Design review of a minibinder against ribosomal protein uL18

The starting design was an 84-residue minibinder that laid two helices and their adjoining loops across the strands of its target, large ribosomal subunit protein uL18 from Desulfatibacillum aliphaticivorans. All structures and binding changes described here were predicted by computation, not observed.

Target sequence: MAKPSKKNRTHEKRKVRVRKKLFGTQDRPRLSVFRSAKHIYAQVIIDETGQTIAGASTLDKEAKDKGGFESKVEAAKFVGKLVAQRAKEKGVTKVVFDRNGFLYHGRVKAVSTGARDGGLEF

Starting design: SKKERKRRKKLFKKAIKKALKEDKKEAIEMFEYFIKNNDISALNAILKFGGPEGYLPENYIYKKSDKEIFEEAYKEALEEAKKQ

In silico complex, binder last:
């Protein structure tokens, strides 16, 4: 390939790695999950408008008040159910699940299971 | 518009500082991930609902201009945190 400048190709490597990022619409918002070492976060987002419908995490007061989880996986399931309940209170039932590049297992899978238990469809 | 941009930056900086105070390493991991992936709407959502009491107002709505404003606020907050 005839190079555009070498500098341009190198800087292009800084582009977003998740180029096929899921997009939440009014009809099917995005259930976005982020997993850190200590916590898990779940949010229901309408990317079209920038509105966040609902969110929950293991830092959430309701999750902390519940306490007594046997594992981070069980806490993640609770968070999934919680965000699903909050989303349904706002009239959202159908979502697209966005695992943000995390593998679908462990805590991330638990959020999915909890969200389905809480009534979200995806 | 210039006053609104400054107000939003101040709001973001306050939210970022709260997250860093809660757990600096975790907050940096989260911010860096979403900034790198250009997913500012998810980052705004986490700042609304991800902390113990939320770091942004619940009724805040993401705007396209927020990406640059957030990145400026983040850089400044990091520099201030490193001086401690």
């Amino acid at each position: 390939m005839a190079k555009p400048s070498k500098k341009n190709r190198t800087h292009e490597k800084r582009k977003v790695r998740v180029r096929k990022k899921l997009f939440g619409t009014q009809d099917r918002p995005r259930l976005s999950v982020f997993r850190s070492a200590k916590h898990i976060y779940a949010q229901v987002i309408i990317d079209e408008t920038g509105q966040t419908i609902a969110g929950a995490s293991t830092l959430d007061k309701e999750a902390k008040d519940k306490g007594g989880f046997e594992s981070k996986v069980e806490a993640a399931k609770f968070v999934g159910k919680l965000v699903a309940q909050r989303a349904k209170e706002k009239g959202v039932t159908k979502v697209v699940f966005d695992r943000n590049g995390f593998l679908y297992h462990g805590r991330v899978k638990a959020v999915s299971t909890g969200a389905r238990d809480g009534g979200l469809e995806f | 518009s210039k006053k609104e941009r400054k107000r939003r930056k101040k709001l973001f900086k306050k939210a970022i500082k709260k997250a860093l105070k809660e757990d600096k390493k975790e907050a940096i991991e989260m911010f860096e991930y979403f900034i790198k992936n250009n997913d500012i709407s998810a980052l705004n959502a986490i700042l609304k609902f991800g902390g113990p009491e939320g770091y942004l107002p619940e009724n805040y709505i993401y705007k396209k201009s927020d990406k640059e404003i957030f990145e400026e606020a983040y850089k400044e907050a990091l520099e201030e945190a490193k001086k401690q």

On the binder's second helix, Met30, Tyr33 and Phe34 gathered around the target's own Phe34, while Glu26 hydrogen-bonded to target Ser36 and Tyr41. On its third helix, Ala45, Ile46 and Phe49 covered a strand surface that included target Gln43, Ile45, Thr52 and Gly55. In the binder's loops, Asp23 and Asp39 formed salt bridges with target Lys38 and Arg30, respectively.

Trial 1. With A45K and I61R, the binder was predicted to bind far worse. Binder Ala45 had nestled against target Gln43, Ile45 and Thr52; lysine kept only Thr52, and the binder shifted. Binder Arg61 lost isoleucine's packing against target Gly50. Crowding at position 45 was a plausible cause, though the changes were not separated. The starting design remained the incumbent.

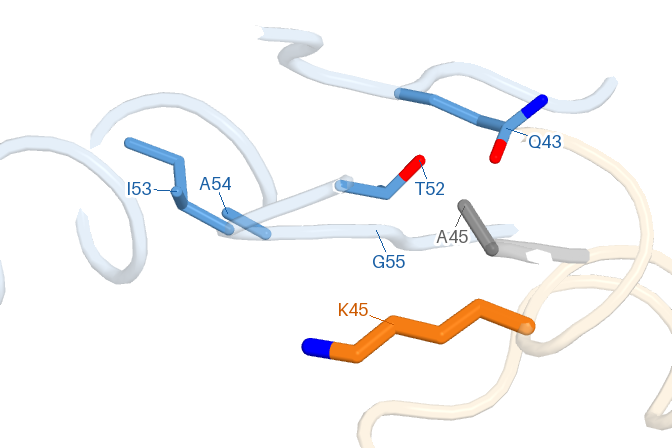
A45K near target Gln43, Thr52 and Gly55, with the old binder laid onto the new pose; the old side chain is gray, the new one orange and target residues blue. Here and below, any dashes link polar atoms that lie close in one sampled model; the discussion ignores those that don't recur across predictions.

Trial 2. Predicted affinity after S41N and K48R was about unchanged. Binder Asn41 kept serine's hydrogen bond to target Asp47 and added one to its backbone, while binder Arg48 traded packing against target Thr52 for a bond to its backbone. Two backbone hydrogen bonds disappeared elsewhere, perhaps offsetting these gains. Neither change was kept.

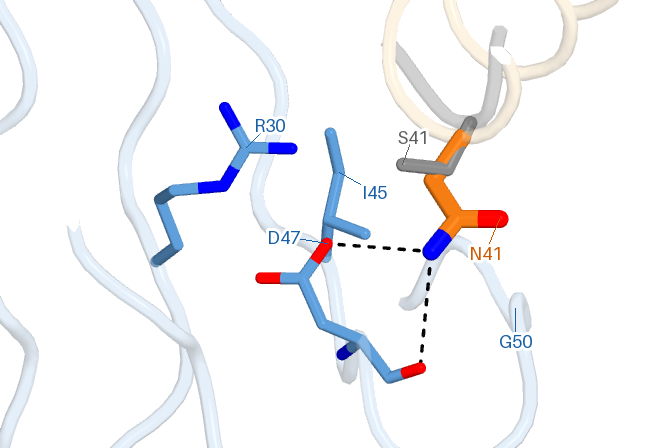
S41N beside target Arg30, Ile45, Asp47 and Gly50.

Trial 3. When F49Y was applied, predicted binding went up. Tyrosine covered target Thr52, Ala54 and Gly55 just as phenylalanine had, and its hydroxyl found no hydrogen-bond partner. Binder Pro52 gained contact with target Leu59, hinting at a subtle reseating, but the ring's own contacts did not explain the gain. This design became the incumbent.

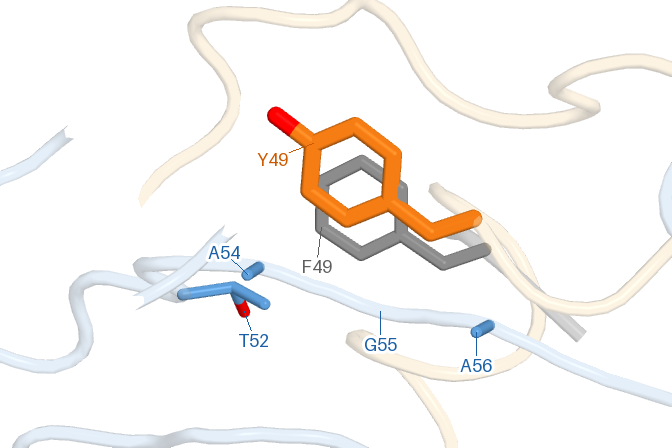
F49Y against target Thr52, Ala54, Gly55 and Ala56.

Trial 4. Y33Q and Y49F made for a worse predicted binder. Binder Tyr33 had touched target Phe34, Asn100 and Phe102 and bonded to the Asn100 backbone; glutamine retained only the Phe34 contact. Binder Phe49 lost target Ala54 and undid the preceding change, so both substitutions may have contributed.

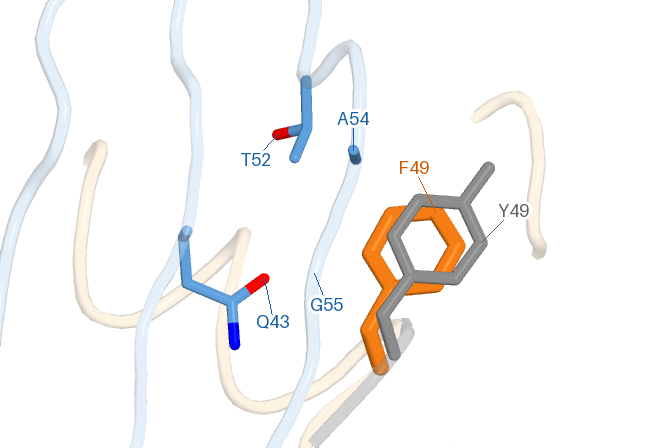
Y49F beside target Gln43, Thr52, Ala54 and Gly55.

Trial 5. With E29S, the binder was expected to bind worse. Binder Glu29 had rested against target Ser36 and hydrogen-bonded to the backbone of target Ala37. Serine, apparently too short to reach that loop, merely grazed target Phe34. Binder Pro52 also left target Leu59.

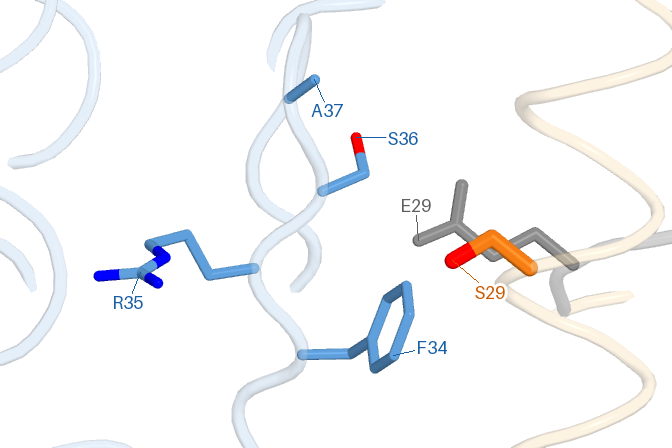
E29S near target Phe34, Arg35, Ser36 and Ala37.

Trial 6. Modelled affinity after N37D and A45Q was sharply reduced. Binder Asp37 turned a glancing contact with target Arg19 into a salt bridge. Binder Gln45, however, abandoned target Ile45 and Thr52 to lie against Tyr41 and Gln43, and binder Gly50 lost its bond to target Ser57. The new charge pair seemingly could not offset the added bulk.

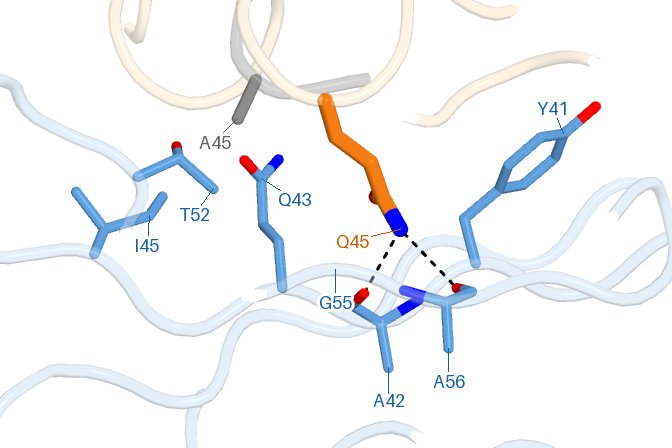
A45Q among target Tyr41, Gln43, Ile45 and Thr52.

Trial 7. When E29R and F34H were applied, predicted binding fell steeply. The variant could not be placed reliably on the target, so its contacts were unknown. The changes removed both the glutamate that had engaged target Ser36 and Ala37 and a hydrophobic partner of target Phe34; either could have mattered.

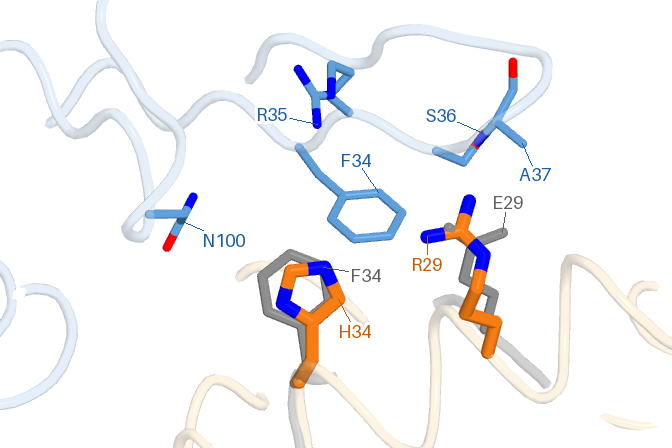
E29R and F34H laid onto the earlier design's pose, near target Phe34, Ser36, Ala37 and Asn100.

Trial 8. A45L and Y49P made for a weaker binder in the prediction. Leucine met target Tyr41 and Gln43 but lost Ile45 and Thr52, while proline kept none of tyrosine's contacts. The pose moved, and binder Ile46 lost its packing. Proline lacks a broad aromatic face and tends to disturb helices, which may have compounded a poor fit at position 45.

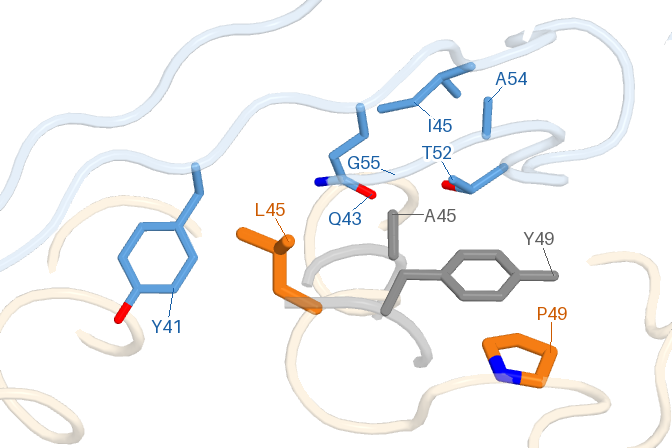
A45L and Y49P near target Tyr41, Gln43, Thr52 and Gly55.

Trial 9. With I46F and Y49F, the binder was predicted to bind less well. Binder Ile46 had touched target Tyr41 and Gln43, whereas phenylalanine reached only Tyr41. Position 49 kept its partners, but the following binder loop lost contact with target Ser57 and Leu59. The larger ring at 46 may have fitted poorly, though its effect was not isolated.

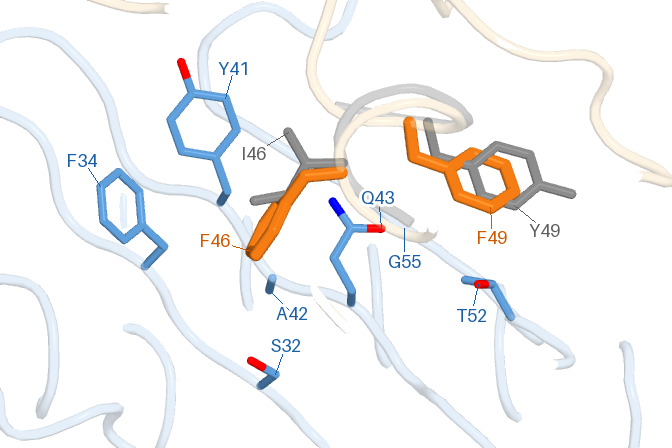
I46F and Y49F near target Phe34, Tyr41, Gln43 and Thr52.

Trial 10. Computed affinity after K36R and D39P was greatly reduced. Binder position 36 had no lasting target contact in either the incumbent or the variant. Binder Asp39 had formed salt bridges with target Arg19 and Arg30; proline made neither, the pose shifted, and the third helix lost some packing. The missing charge seemed the likelier cause, although proline could also have reshaped the loop.

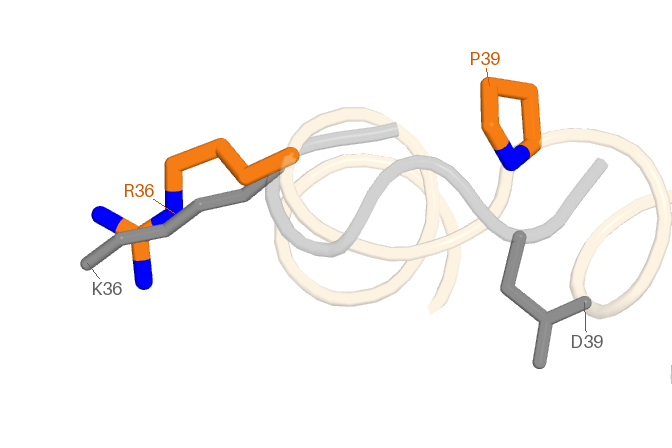
K36R and D39P, with the old binder laid onto the new pose.

Trial 11. When A45I was applied, predicted binding went down. The isoleucine lay against target Tyr41 and Gln43, giving up target Ile45 and Thr52, and neighboring binder Ile46 lost both its partners. New hydrogen bonds elsewhere did not compensate. This lone change gave the clearest sign that position 45 needed a small side chain to let the helix sit close.

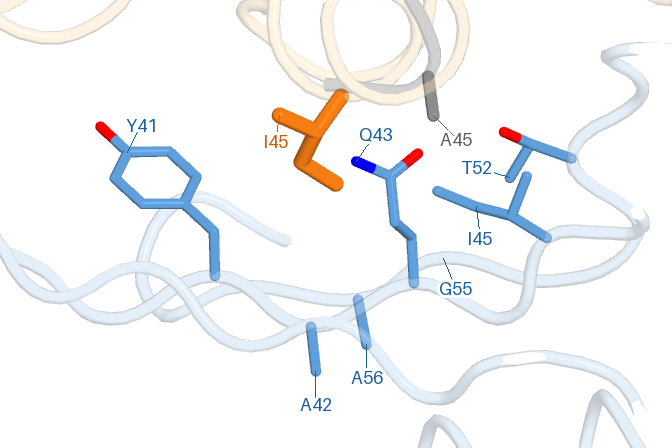
A45I among target Tyr41, Gln43, Ile45 and Thr52.

Trial 12. G51V made for a far worse predicted binder. Binder Gly51 had only brushed target Leu59, and valine held no stable contact, a difference too small to explain the result. Glycine can adopt backbone angles that valine cannot, so the loop's shape may have depended on it.

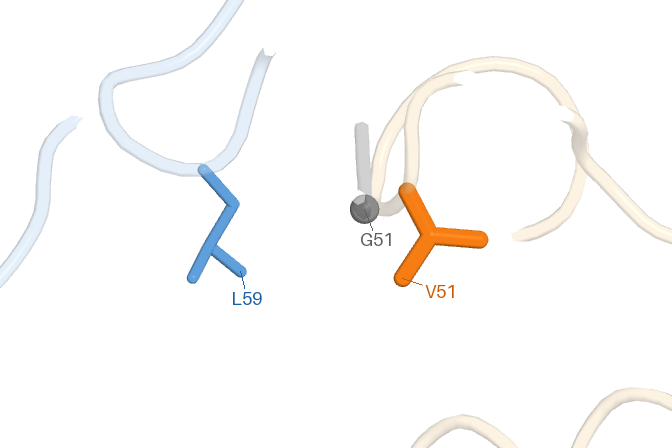
G51V beside target Leu59.

Trial 13. With E29S and Y62F, the binder was expected to bind worse. Serine again lost target Ser36 and Ala37. Binder Phe62 still leaned on target Gly50, but their backbone-to-backbone hydrogen bond disappeared. Since E29S had been unfavorable alone, any cost of Y62F remained uncertain.

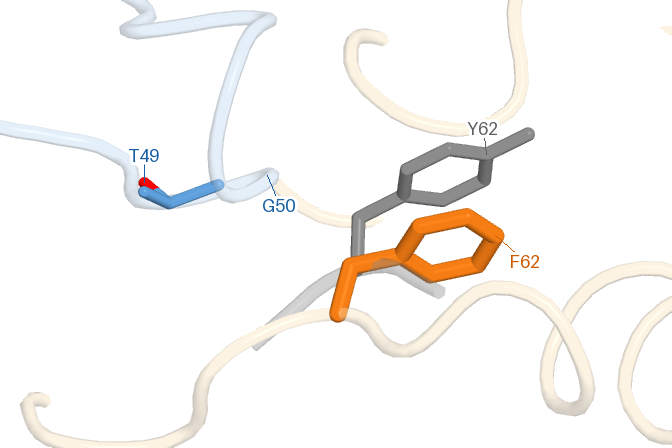
Y62F beside target Thr49 and Gly50.

Trial 14. Predicted affinity after E29D and D39Q was much lower. Binder Asp29 kept the negative charge yet lost target Ser36 and Ala37, suggesting that glutamate's length mattered. Binder Gln39 replaced two salt bridges with a hydrogen bond to target Arg30. Removing the like charge near target Asp47 and Asp98 apparently did not repay these losses.

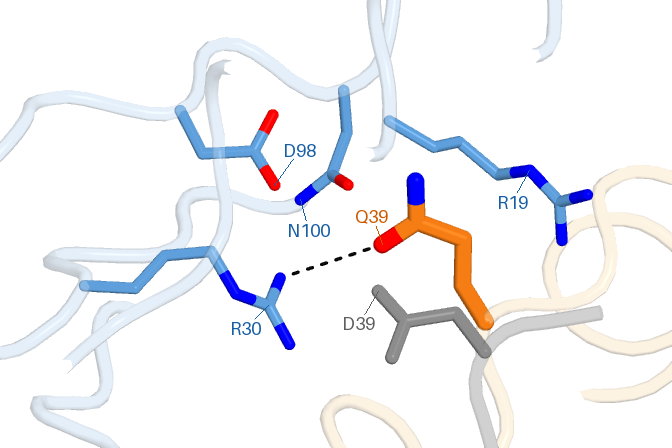
D39Q near target Arg19, Arg30, Asp98 and Asn100.

Trial 15. When N37R and I61R were applied, modelled binding rose. Where asparagine had scarcely met the target, binder Arg37 lay against target Asn100 and bonded to its backbone, despite the nearby positive charge of target Arg19. Binder Arg61 kept contact with target Gly50 and added packing and a hydrogen bond to target Gln51. Arginine's reach and hydrogen-bond donors may have helped at either site. Both changes entered the incumbent, joining F49Y.

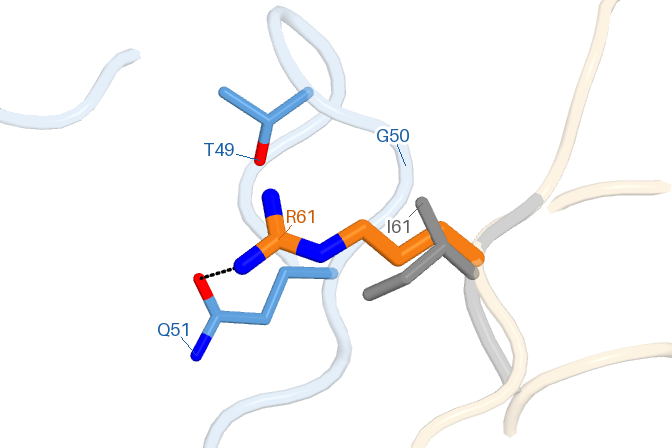
I61R beside target Thr49, Gly50 and Gln51.

Trial 16. E29R and G51S made for a much weaker predicted binder. Binder Arg29 lost glutamate's hold on target Ser36 and Ala37, and binder Arg37 lost its bond to target Asn100. Serine, like glycine, only skimmed target Leu59. A positive charge may have been unwelcome near target Arg35 and Lys38, though strain in the binder loop was also possible.

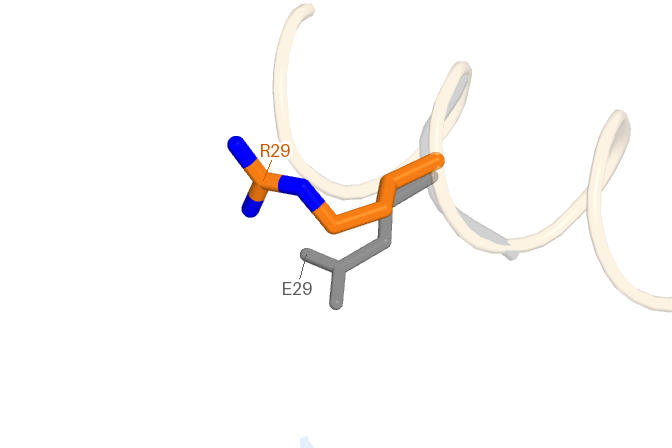
E29R, with the old binder laid onto the new pose.

Trial 17. With Y33V and F34Y, the binder was predicted to bind far worse. Valine still touched target Phe34 but lost target Phe102 and the bond to the Asn100 backbone. Binder Tyr34 lost phenylalanine's contact with target Phe34. Together these losses suggested that the aromatic cluster depended on a close fit.

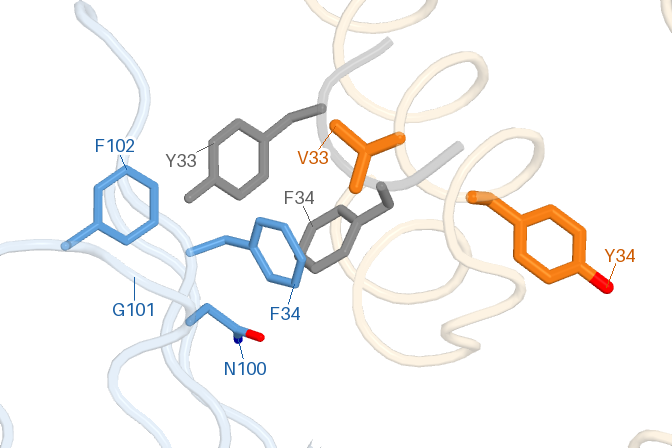
Y33V and F34Y near target Phe34, Asn100, Gly101 and Phe102.

Trial 18. Predicted affinity after S41A and Y49F was improved. Alanine gave up serine's hydrogen bond to target Asp47 and sat lightly against target Arg30, Ile45 and Asp47. Binder Phe49 kept tyrosine's partners, and binder Phe34 gained contact with target Asn100. The contacts did not clearly explain the gain. Because tyrosine had earlier outperformed phenylalanine, alanine's preference for helices was a possible reason, but S41A was never tried alone. Both changes were kept.

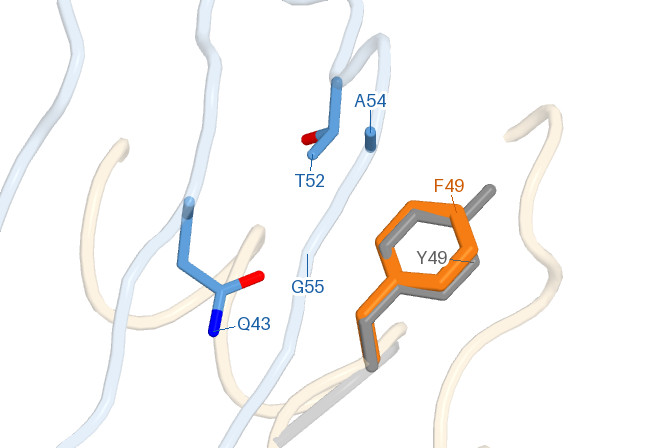
Y49F against target Gln43, Thr52, Ala54 and Gly55.

The best design came from trial 18 and carried N37R, S41A and I61R, with position 49 back at phenylalanine. It was predicted to bind far better than the starting design, and its interface was modelled with confidence.

Final design: SKKERKRRKKLFKKAIKKALKEDKKEAIEMFEYFIKRNDIAALNAILKFGGPEGYLPENYRYKKSDKEIFEEAYKEALEEAKKQ

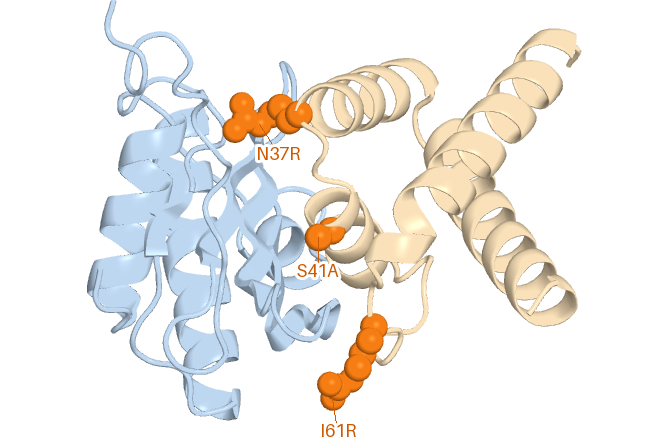
The final complex, with the target pale blue, the binder pale orange and the side chains changed by N37R, S41A and I61R as orange spheres.

Overall, the predictions favored a binder that met target Phe34, Asn100 and Phe102 with aromatic side chains, its own Tyr33 and Phe34. Across the target's strands they favored a small binder Ala45, an aliphatic Ile46 and either phenylalanine or tyrosine at 49. Two binder acids appeared important: Glu29, long enough to reach the loop at target Ser36, and Asp39, paired with target Arg30. Arginines at binder positions 37 and 61 were favored as a pair, reaching target Asn100 and Gln51, and position 41 did not need a hydrogen-bonding side chain. Binder Asp23, Glu26 and Met30 remained at the interface but were never varied.

The predictions argued most directly against enlarging binder Ala45, shortening Glu29 or replacing Gly51 with valine. On the less certain evidence of paired changes, they also disfavored arginine at binder position 29, loss of the charge at 39, proline at 39 or 49, and disturbance of the aromatic pair at 33 and 34.